Interviewer: A methionine on a strand of the target, flagellar assembly factor FliW, meets two helices of this 76-residue minibinder at once.

The target's sequence is: MKLQTKNFGTIEFDSNKAIIFEEGIPGFNELKKYIIIEDEEEDSPFAYLQSIEDGGVSFIIISPFVLKQDYTIEIKDQYVAALGGGSSQDFSVFVIVTMIDKFEVATVNLVAPLIIQSETRKGMQVILENTNYTTRHNIVELLGQGGC

The starting binder is: QAEADERGDALRVDAANSEGGRRFRKFREYSAEELLALLFRMMDRARRRYGLTPGEFVRQIQEESERAARRQRGGQ

Predicted structure:
Amino acid sequence: MKLQTKNFGTIEFDSNKAIIFEEGIPGFNELKKYIIIEDEEEDSPFAYLQSIEDGGVSFIIISPFVLKQDYTIEIKDQYVAALGGGSSQDFSVFVIVTMIDKFEVATVNLVAPLIIQSETRKGMQVILENTNYTTRHNIVELLGQGGC
Amino acid sequence: QAEADERGDALRVDAANSEGGRRFRKFREYSAEELLALLFRMMDRARRRYGLTPGEFVRQIQEESERAARRQRGGQ
Repeated sequence: MKLQTKNFGTIEFDSNKAIIFEEGIPGFNELKKYIIIEDEEEDSPFAYLQSIEDGGVSFIIISPFVLKQDYTIEIKDQYVAALGGGSSQDFSVFVIVTMIDKFEVATVNLVAPLIIQSETRKGMQVILENTNYTTRHNIVELLGQGGC
Repeated sequence: QAEADERGDALRVDAANSEGGRRFRKFREYSAEELLALLFRMMDRARRRYGLTPGEFVRQIQEESERAARRQRGGQ
């Protein structure tokens, strides 16, 4: 299938790889279907979560485990059920990257990871409870903490 | 559904036990400088190819994420 996008021009994608966010992503609740597009640079850990319903909507994402190897989340049973069930090995975890280019600052949203169930192809943004995580963890600070 | 049943009301996910672990295996350790350079090049490509300003793209995503988090933490 083909999609016009702002960031990539016209792309072809396999509809079987589409990820369904049945509740949408907060702020974009009407957009439910996405694909993951890896960054074109060969060694990049970043990717885009691209809406296939609105080619102008895309999020930069990364595995939080690249930034914080001991990152751990607990997904409540109600959310596991909404994603179609399964064990931990069926879930992928990503976090949205925000960049403030004027200040050369990049942050990640550790409190609200994106959870994707690989068999059902369902995704959800989950707001974690009982954590000290925030929506704006500085990437430089995260890597400095792990550097010790 | 084995791990959810074993732990009661939640499923624990980390680098070792998630499908993200397979994707994580592709990635080496990165310095902060490398990651920032990659991000700036991603933004620069978007600007050059499609006319997007870096500030417009970053600001919109940040604002929506912050609004969602504030609503969930009882900011409303």

How are its variants judged?

Designer: Both the structures and the effects on binding are computed predictions, not measurements. Each variant is built on the incumbent, the best design so far, and its changes carry forward only if it wins. Changed residues are the binder's; the partners they touch are the target's.

Interviewer: Val13, in the binder's strand, pairs backbones with Ile73 and touches Ile75 and Ser88. Loop residue Tyr30 rests on Pro45 and Val66 and hydrogen-bonds to Asp43's backbone. Would p.Val13Asn + p.Tyr30Lys tighten or loosen the grip?

Designer: Loosen it, the prediction says. No reliable placement emerges, so contacts cannot explain the loss, though polar replacements plausibly suit these greasy patches poorly.

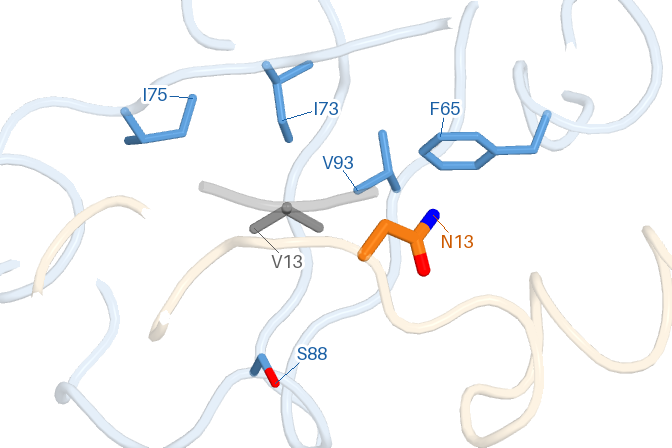
The p.Val13Asn change, old side chain gray and new orange, near target Ile73, Ile75 and Ser88 in blue. Throughout, dashed lines are the polar contacts of just the one model drawn; only those that persist from model to model count as bonds in the text.

Interviewer: In the first helix, Gly20 grazes Phe91 and Ser92, and Gly21 has no lasting partner. Does p.Gly20Thr + p.Gly21Ala bind more tightly than the incumbent?

Designer: Yes, far more tightly as modelled, and it becomes the incumbent. Thr20 meets Ser92 and Phe94 and hydrogen-bonds to Val93's backbone, while Ala21 reaches Phe65. Together they probably fill empty space and steady a helix that glycines left flexible.

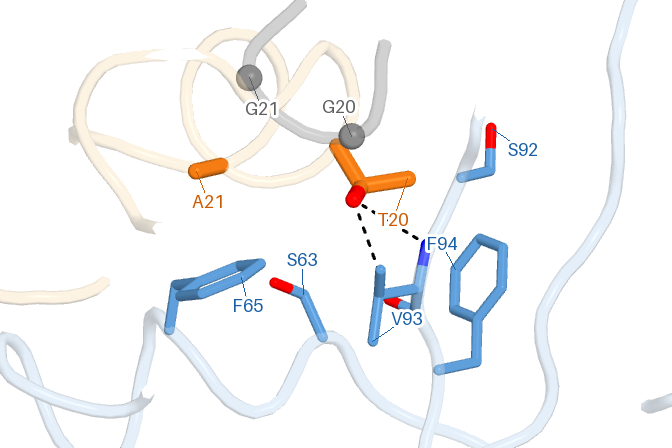
The p.Gly20Thr + p.Gly21Ala changes with target Phe65, Ser92, Val93 and Phe94.

Interviewer: Strand residue Ala10 touches Glu74, and Tyr50, in the second helix, lies against Phe8 and Gly9. With p.Ala10Arg + p.Tyr50Ala, would the complex be more or less stable?

Designer: About equally stable in prediction, so neither is kept. Arg10 still touches Glu74, without a salt bridge, and Ala50 meets Asn7 and Phe8. The tyrosine ring appears dispensable.

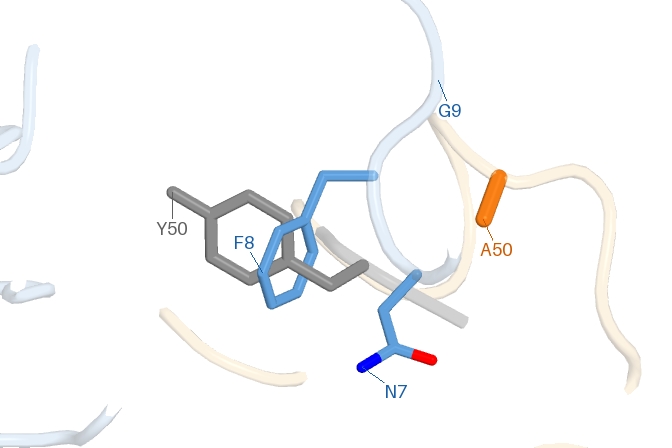
The p.Tyr50Ala change near target Asn7, Phe8 and Gly9, with the old binder overlaid on the new pose.

Interviewer: Thr20 holds Val93's backbone, and Phe27, on the same helix, covers Asp43, Ser44, Pro45 and Val66. Is p.Thr20Phe + p.Phe27Leu enhancing, neutral or detrimental for affinity?

Designer: Strongly detrimental, as computed. The binder shifts, Phe20 touches Ser63 and Phe94 without that hydrogen bond, and Leu27 retains only Val66. Either loss could be responsible.

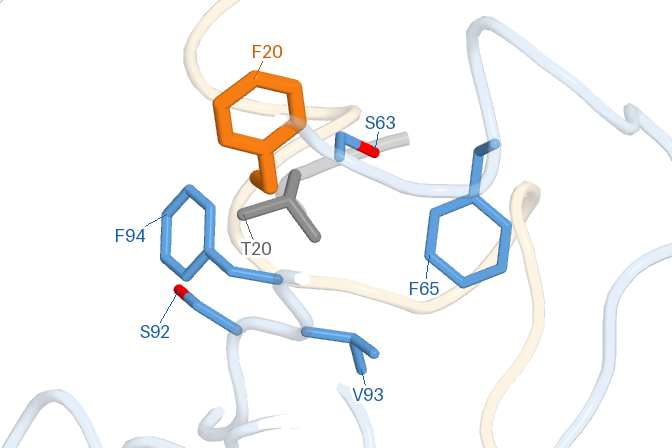
The p.Thr20Phe change beside target Ser63, Val93 and Phe94.

Interviewer: In the second helix, Met42 sits against Asp39, Phe46, Ala47 and Tyr48, and Arg45 forms salt bridges with Asp39 and Glu42. If the incumbent acquires p.Met42Tyr + p.Arg45Tyr, which way does binding move?

Designer: Probably nowhere; the prediction stays flat. Tyr42 keeps those neighbours and hydrogen-bonds to the backbones of Ile37 and Tyr48, as Tyr45 does to Glu40's. These bonds may offset the lost salt bridges.

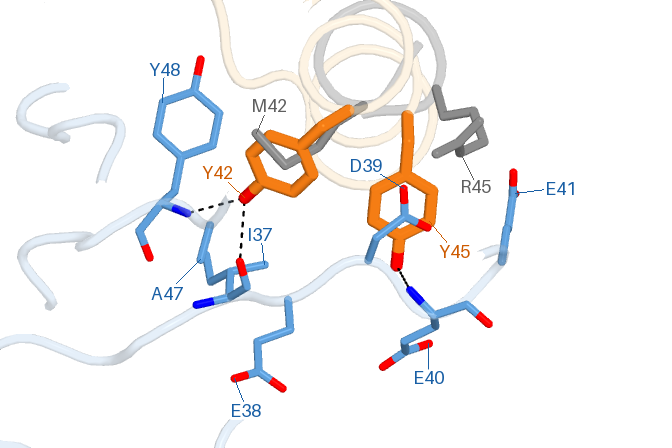
The p.Met42Tyr + p.Arg45Tyr changes with target Ile37, Asp39, Glu40 and Tyr48.

Interviewer: Loop residue Ala15 touches Phe65, second-helix Leu39 nestles among Phe46, Ile60 and Met99, and Arg45 has its salt bridges. Should I expect p.Ala15Gln + p.Leu39Glu + p.Arg45Leu to boost binding?

Designer: No, expect a steep decline. There is no trustworthy pose to inspect. Burying glutamate's charge among hydrophobic residues is a likely cost, but the other changes may contribute.

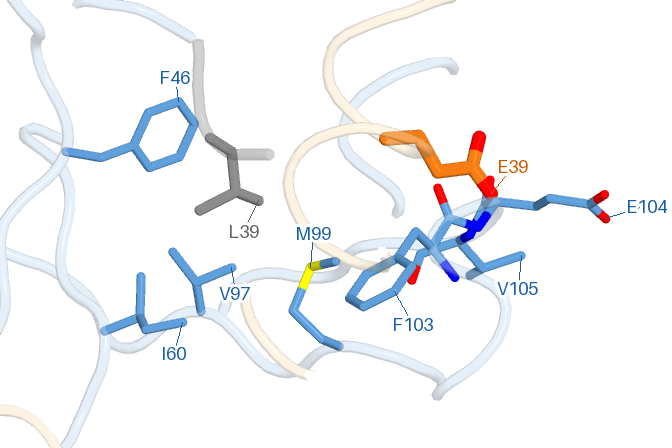
The p.Leu39Glu change near target Phe46, Ile60 and Met99, with the variant overlaid on the earlier pose.

Interviewer: Tyr50 still lies on Phe8 and Gly9, while Gln62 and Ala69, in the third helix, lack regular partners. Would p.Tyr50Ala + p.Gln62Asn + p.Ala69Arg tighten or loosen the grip?

Designer: Tighten it, by prediction, and all three carry forward. Ala50 meets Asn7 and Phe8, Asn62 hydrogen-bonds to Met99's backbone, and Arg69 reaches Thr135 and Arg136 despite the latter's like charge. Since Ala50 also appears in a neutral variant, the third helix's new contacts seem the likelier cause.

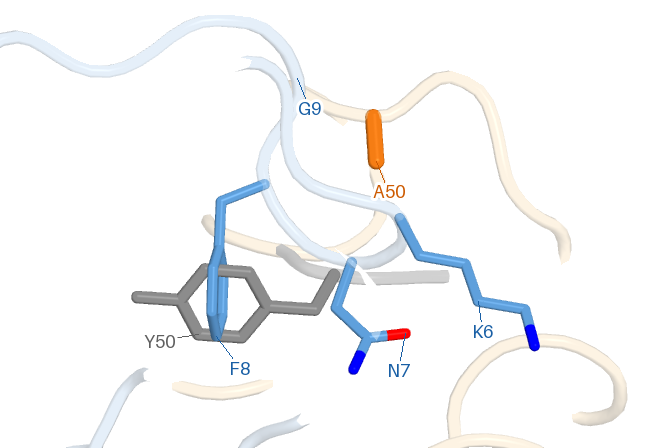
The p.Tyr50Ala change near target Lys6, Asn7 and Phe8, with the old binder overlaid on the new pose.

Interviewer: Thr20 bonds to Val93, second-helix Ala46 touches Phe8 and Tyr48, and third-helix Gly55 has no steady partner. Does p.Thr20Tyr + p.Ala46Leu + p.Gly55Val bind more tightly?

Designer: No, far less tightly in the model. Tyr20 keeps Ser92 and Phe94 but loses the hydrogen bond, while Leu46 and Val55 find no new partners. An aromatic ring at 20 again looks unsuitable, and Leu46 may crowd its site.

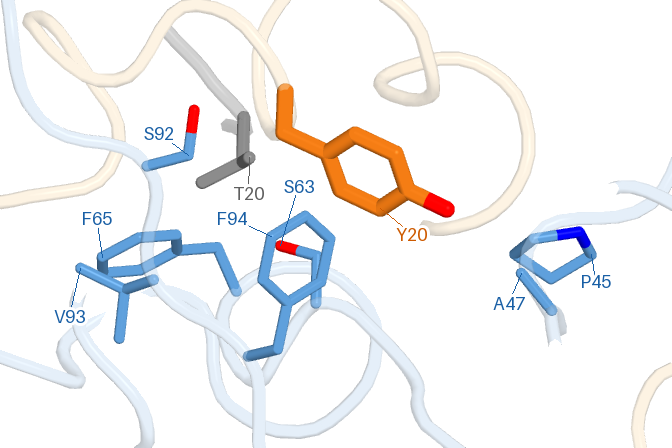
The p.Thr20Tyr change beside target Ser92, Val93 and Phe94.

Interviewer: Lys26 forms a salt bridge with Asp43, and Phe27 spans Asp43 to Pro45 plus Val66. With p.Lys26Arg + p.Phe27Ile, would the complex be more or less stable?

Designer: Much less stable, as predicted. Arg26 holds no partner despite keeping the charge, and Ile27 only brushes Ser63 and Val66. The first helix apparently loses its hold on the target's acidic loop.

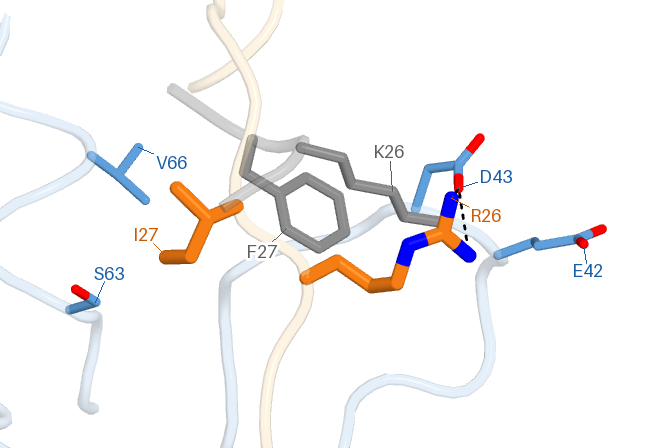
The p.Lys26Arg + p.Phe27Ile changes near target Asp43, Ser63 and Val66, with the old binder overlaid on the new pose.

Interviewer: Ala4, in the opening loop, makes no lasting contact; third-helix Glu64 lies against Phe28, Val57 and Phe59. How would you classify p.Ala4Arg + p.Glu64Ser: enhancing, neutral or detrimental?

Designer: Enhancing for predicted affinity, making this the incumbent. Ser64 keeps both phenylalanines and hydrogen-bonds to Ser58's backbone, while Arg4 stays unengaged. Removing a charge from that aromatic patch may help, though neither change is isolated.

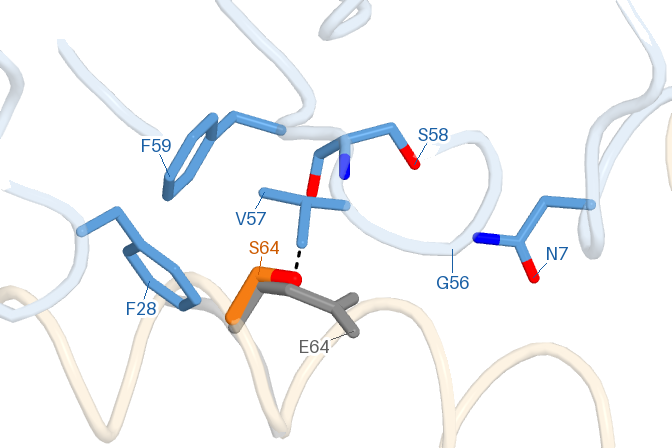
The p.Glu64Ser change with target Phe28, Ser58 and Phe59.

Interviewer: Phe27 has its four partners, and Arg71, late in the third helix, touches Pro26 and Gly27. With p.Phe27Leu + p.Arg71Val, which way would binding move?

Designer: Downward, according to the prediction. Leu27 scarcely reaches Val66, Val71 keeps only Pro26, and binder Lys26 loses its salt bridge. Leucine probably cannot replace the ring's broad face.

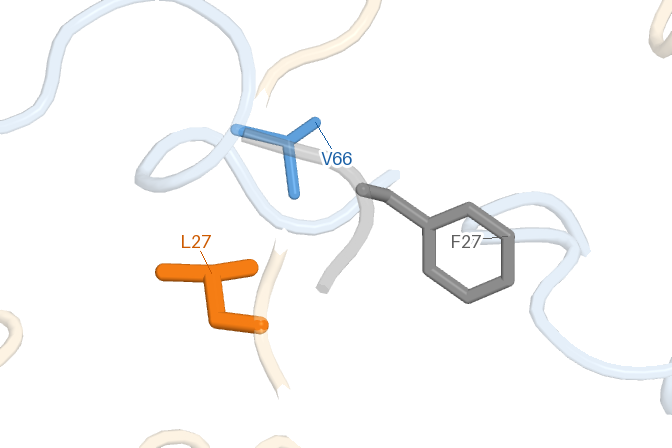
The p.Phe27Leu change near target Val66, with the old binder overlaid on the new pose.

Interviewer: Loop residue Glu6 has no regular partner, while Arg45 pairs with Asp39 and Glu42. Should I expect a boost from p.Glu6Arg + p.Arg45His?

Designer: No, expect no change. Arg6 gains a salt bridge with Asp77, and His45 trades its bridges for a hydrogen bond to Asp39. The gains and losses may cancel.

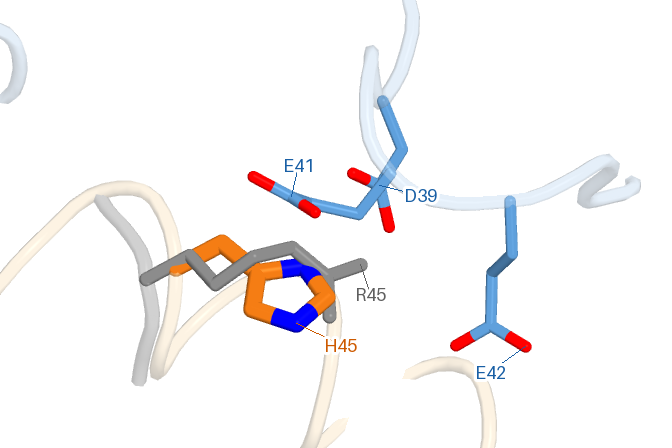
The p.Arg45His change beside target Asp39, Glu41 and Glu42.

Interviewer: Met42 touches Asp39 and Phe46 through Tyr48, Ala46 meets Phe8 and Tyr48, and Ser64 bonds to Ser58. Would p.Met42Leu + p.Ala46Val + p.Ser64Ala tighten or loosen the grip?

Designer: Loosen it, as modelled. Leu42 loses Ala47 and a backbone hydrogen bond to Tyr48, Val46 adds Asn7, and Ala64 drops its bond. Branched side chains may fit poorly along this stretch of the second helix.

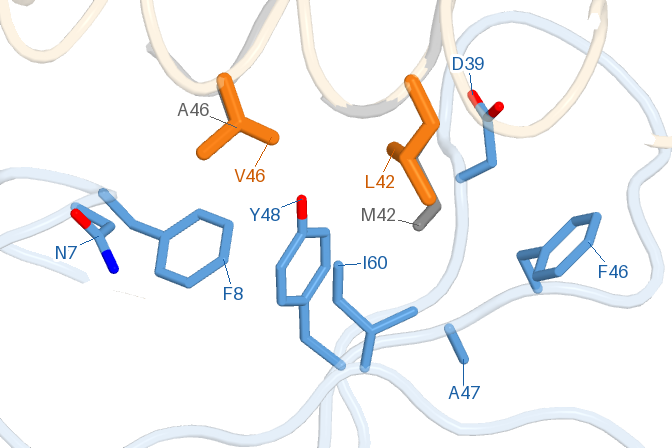
The p.Met42Leu + p.Ala46Val changes with target Phe8, Phe46, Ala47 and Tyr48.

Interviewer: Leu39 reaches Phe46, Ile60 and Met99, and Ala46 sits by Phe8 and Tyr48. Does p.Leu39Val + p.Ala46Ile bind more tightly than the incumbent?

Designer: No, less tightly in prediction. Val39 reaches only Phe46, suggesting it is too short. Ile46 adds Asn7, but its bulk may disturb binder Met42, which loses its bond to Tyr48.

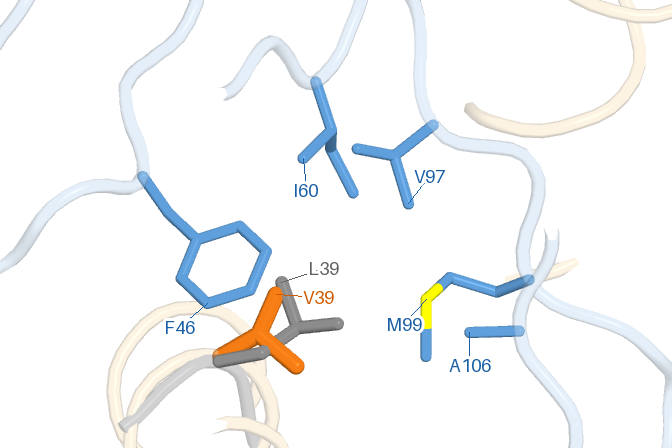
The p.Leu39Val change facing target Phe46, Ile60 and Met99.

Interviewer: Ser64 touches Phe28 and Phe59 and bonds to Ser58; Arg71 lies on Pro26 and Gly27. Would p.Ser64Ala + p.Arg71Glu make the complex more or less stable?

Designer: About equally stable, as computed. Both retain their packing, and only the hydrogen bond disappears. Being small and uncharged therefore seems more important at 64 than the hydroxyl, while 71 appears to accept either charge.

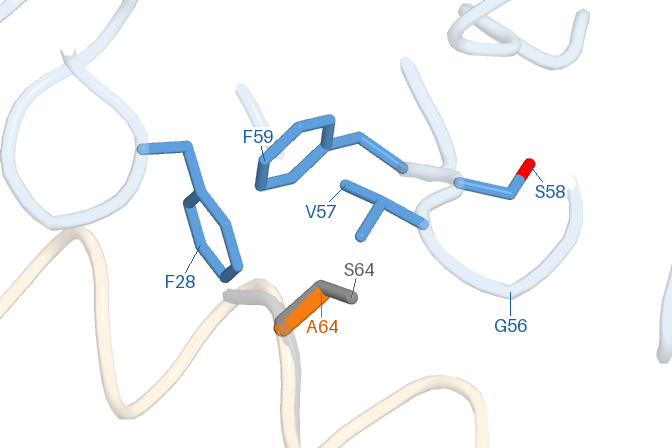
The p.Ser64Ala change with target Phe28, Ser58 and Phe59.

Interviewer: Leu39 has its three hydrophobic partners. Third-helix Arg67 touches Phe28 and hydrogen-bonds to Gly27's backbone. Is p.Leu39Ile + p.Arg67Tyr enhancing, neutral or detrimental?

Designer: Detrimental to predicted affinity. Both keep their neighbours, but Tyr67 lacks the hydrogen bond, and binder Val58 leaves Met99. The lost bond or isoleucine's different branching could explain it.

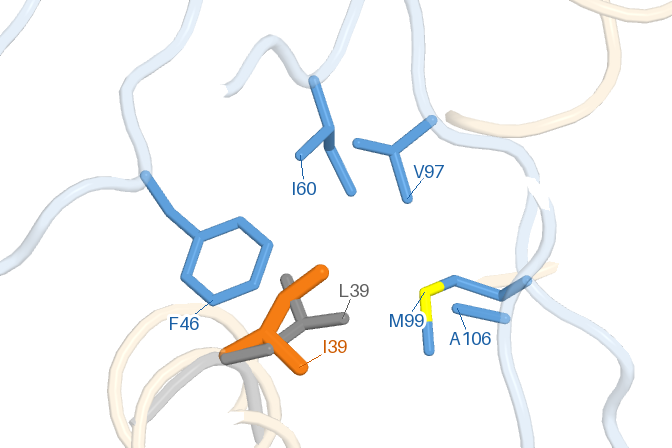
The p.Leu39Ile change facing target Phe46, Ile60 and Met99.

Interviewer: Thr20 bonds to Val93, Arg71 touches Pro26 and Gly27, and loop residue Gln72 meets Pro26 and Ile127 and hydrogen-bonds to Asn109. Where would p.Thr20Gln + p.Arg71Glu + p.Gln72Val move binding?

Designer: Probably nowhere, in the model. Gln20 preserves the Val93 bond, which may be why it is tolerated. Glu71 keeps both partners, and Val72 settles against Ala112, Ile127 and Thr135, perhaps making up for its lost bond.

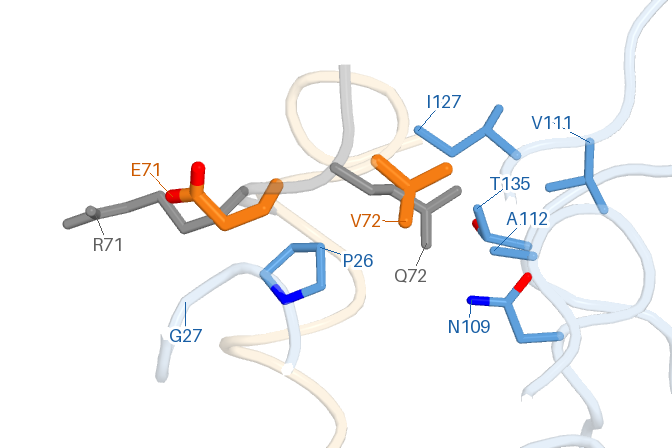
The p.Arg71Glu + p.Gln72Val changes with target Pro26, Asn109, Ala112 and Ile127.

Interviewer: Third-helix Ala68 skims Ile25, Pro26, Phe28 and Phe59, and Gln72 holds Asn109. Should I expect p.Ala68Gly + p.Gln72Arg to boost binding?

Designer: No, expect a decline. Gly68 grazes Pro26 and Gly27, and Arg72 loses the bond while only brushing Ile127 and Thr135. Glycine may also loosen the helix's end.

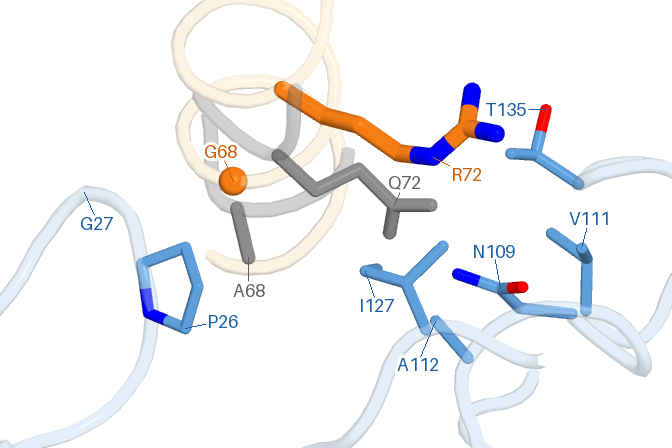
The p.Ala68Gly + p.Gln72Arg changes with target Pro26, Asn109, Ile127 and Thr135.

Interviewer: Which design ranks best overall?

Designer: The one carrying p.Ala4Arg + p.Gly20Thr + p.Gly21Ala + p.Tyr50Ala + p.Gln62Asn + p.Glu64Ser + p.Ala69Arg. It is predicted to bind far better than the start, with a confidently modelled interface.

Its sequence is: QAERDERGDALRVDAANSETARRFRKFREYSAEELLALLFRMMDRARRRAGLTPGEFVRQINESSERARRRQRGGQ

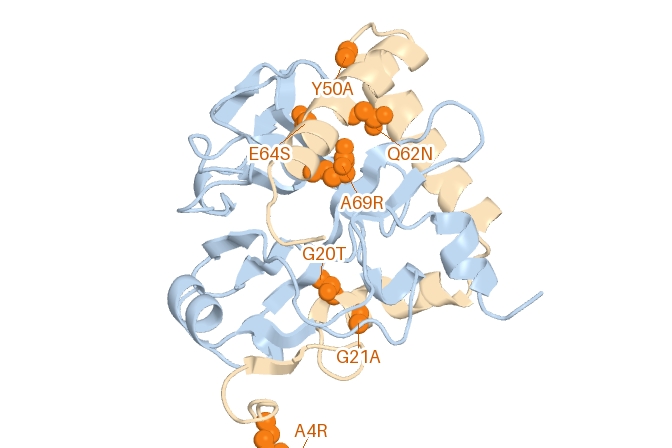
The final complex, target pale blue and binder pale orange, with side chains that differ from the start as orange spheres.

Interviewer: What does FliW want from a binder?

Designer: The changes come in groups, so single-position preferences are inferences. The predictions favor a binder strand whose hydrophobic Leu11 and Val13 pair with target Ile75 and Ile73. On the first helix, they favor a polar residue at 20 that bonds to target Val93, alanine at 21, and Lys26 and Phe27 against the target's Asp43 loop.

On the second helix, they favor Leu39 beside target Met99, methionine or tyrosine at 42, and alanine at 46. On the third, they favor Asn62, a small uncharged residue at 64, and Arg67 bonding to the target's backbone. Binder positions 45, 50 and 71 look more forgiving.

They disfavor aromatic rings at 20, aliphatic replacements for Phe27, charging, shortening or rebranching Leu39, added bulk at 46, and glycines where the helices meet the target.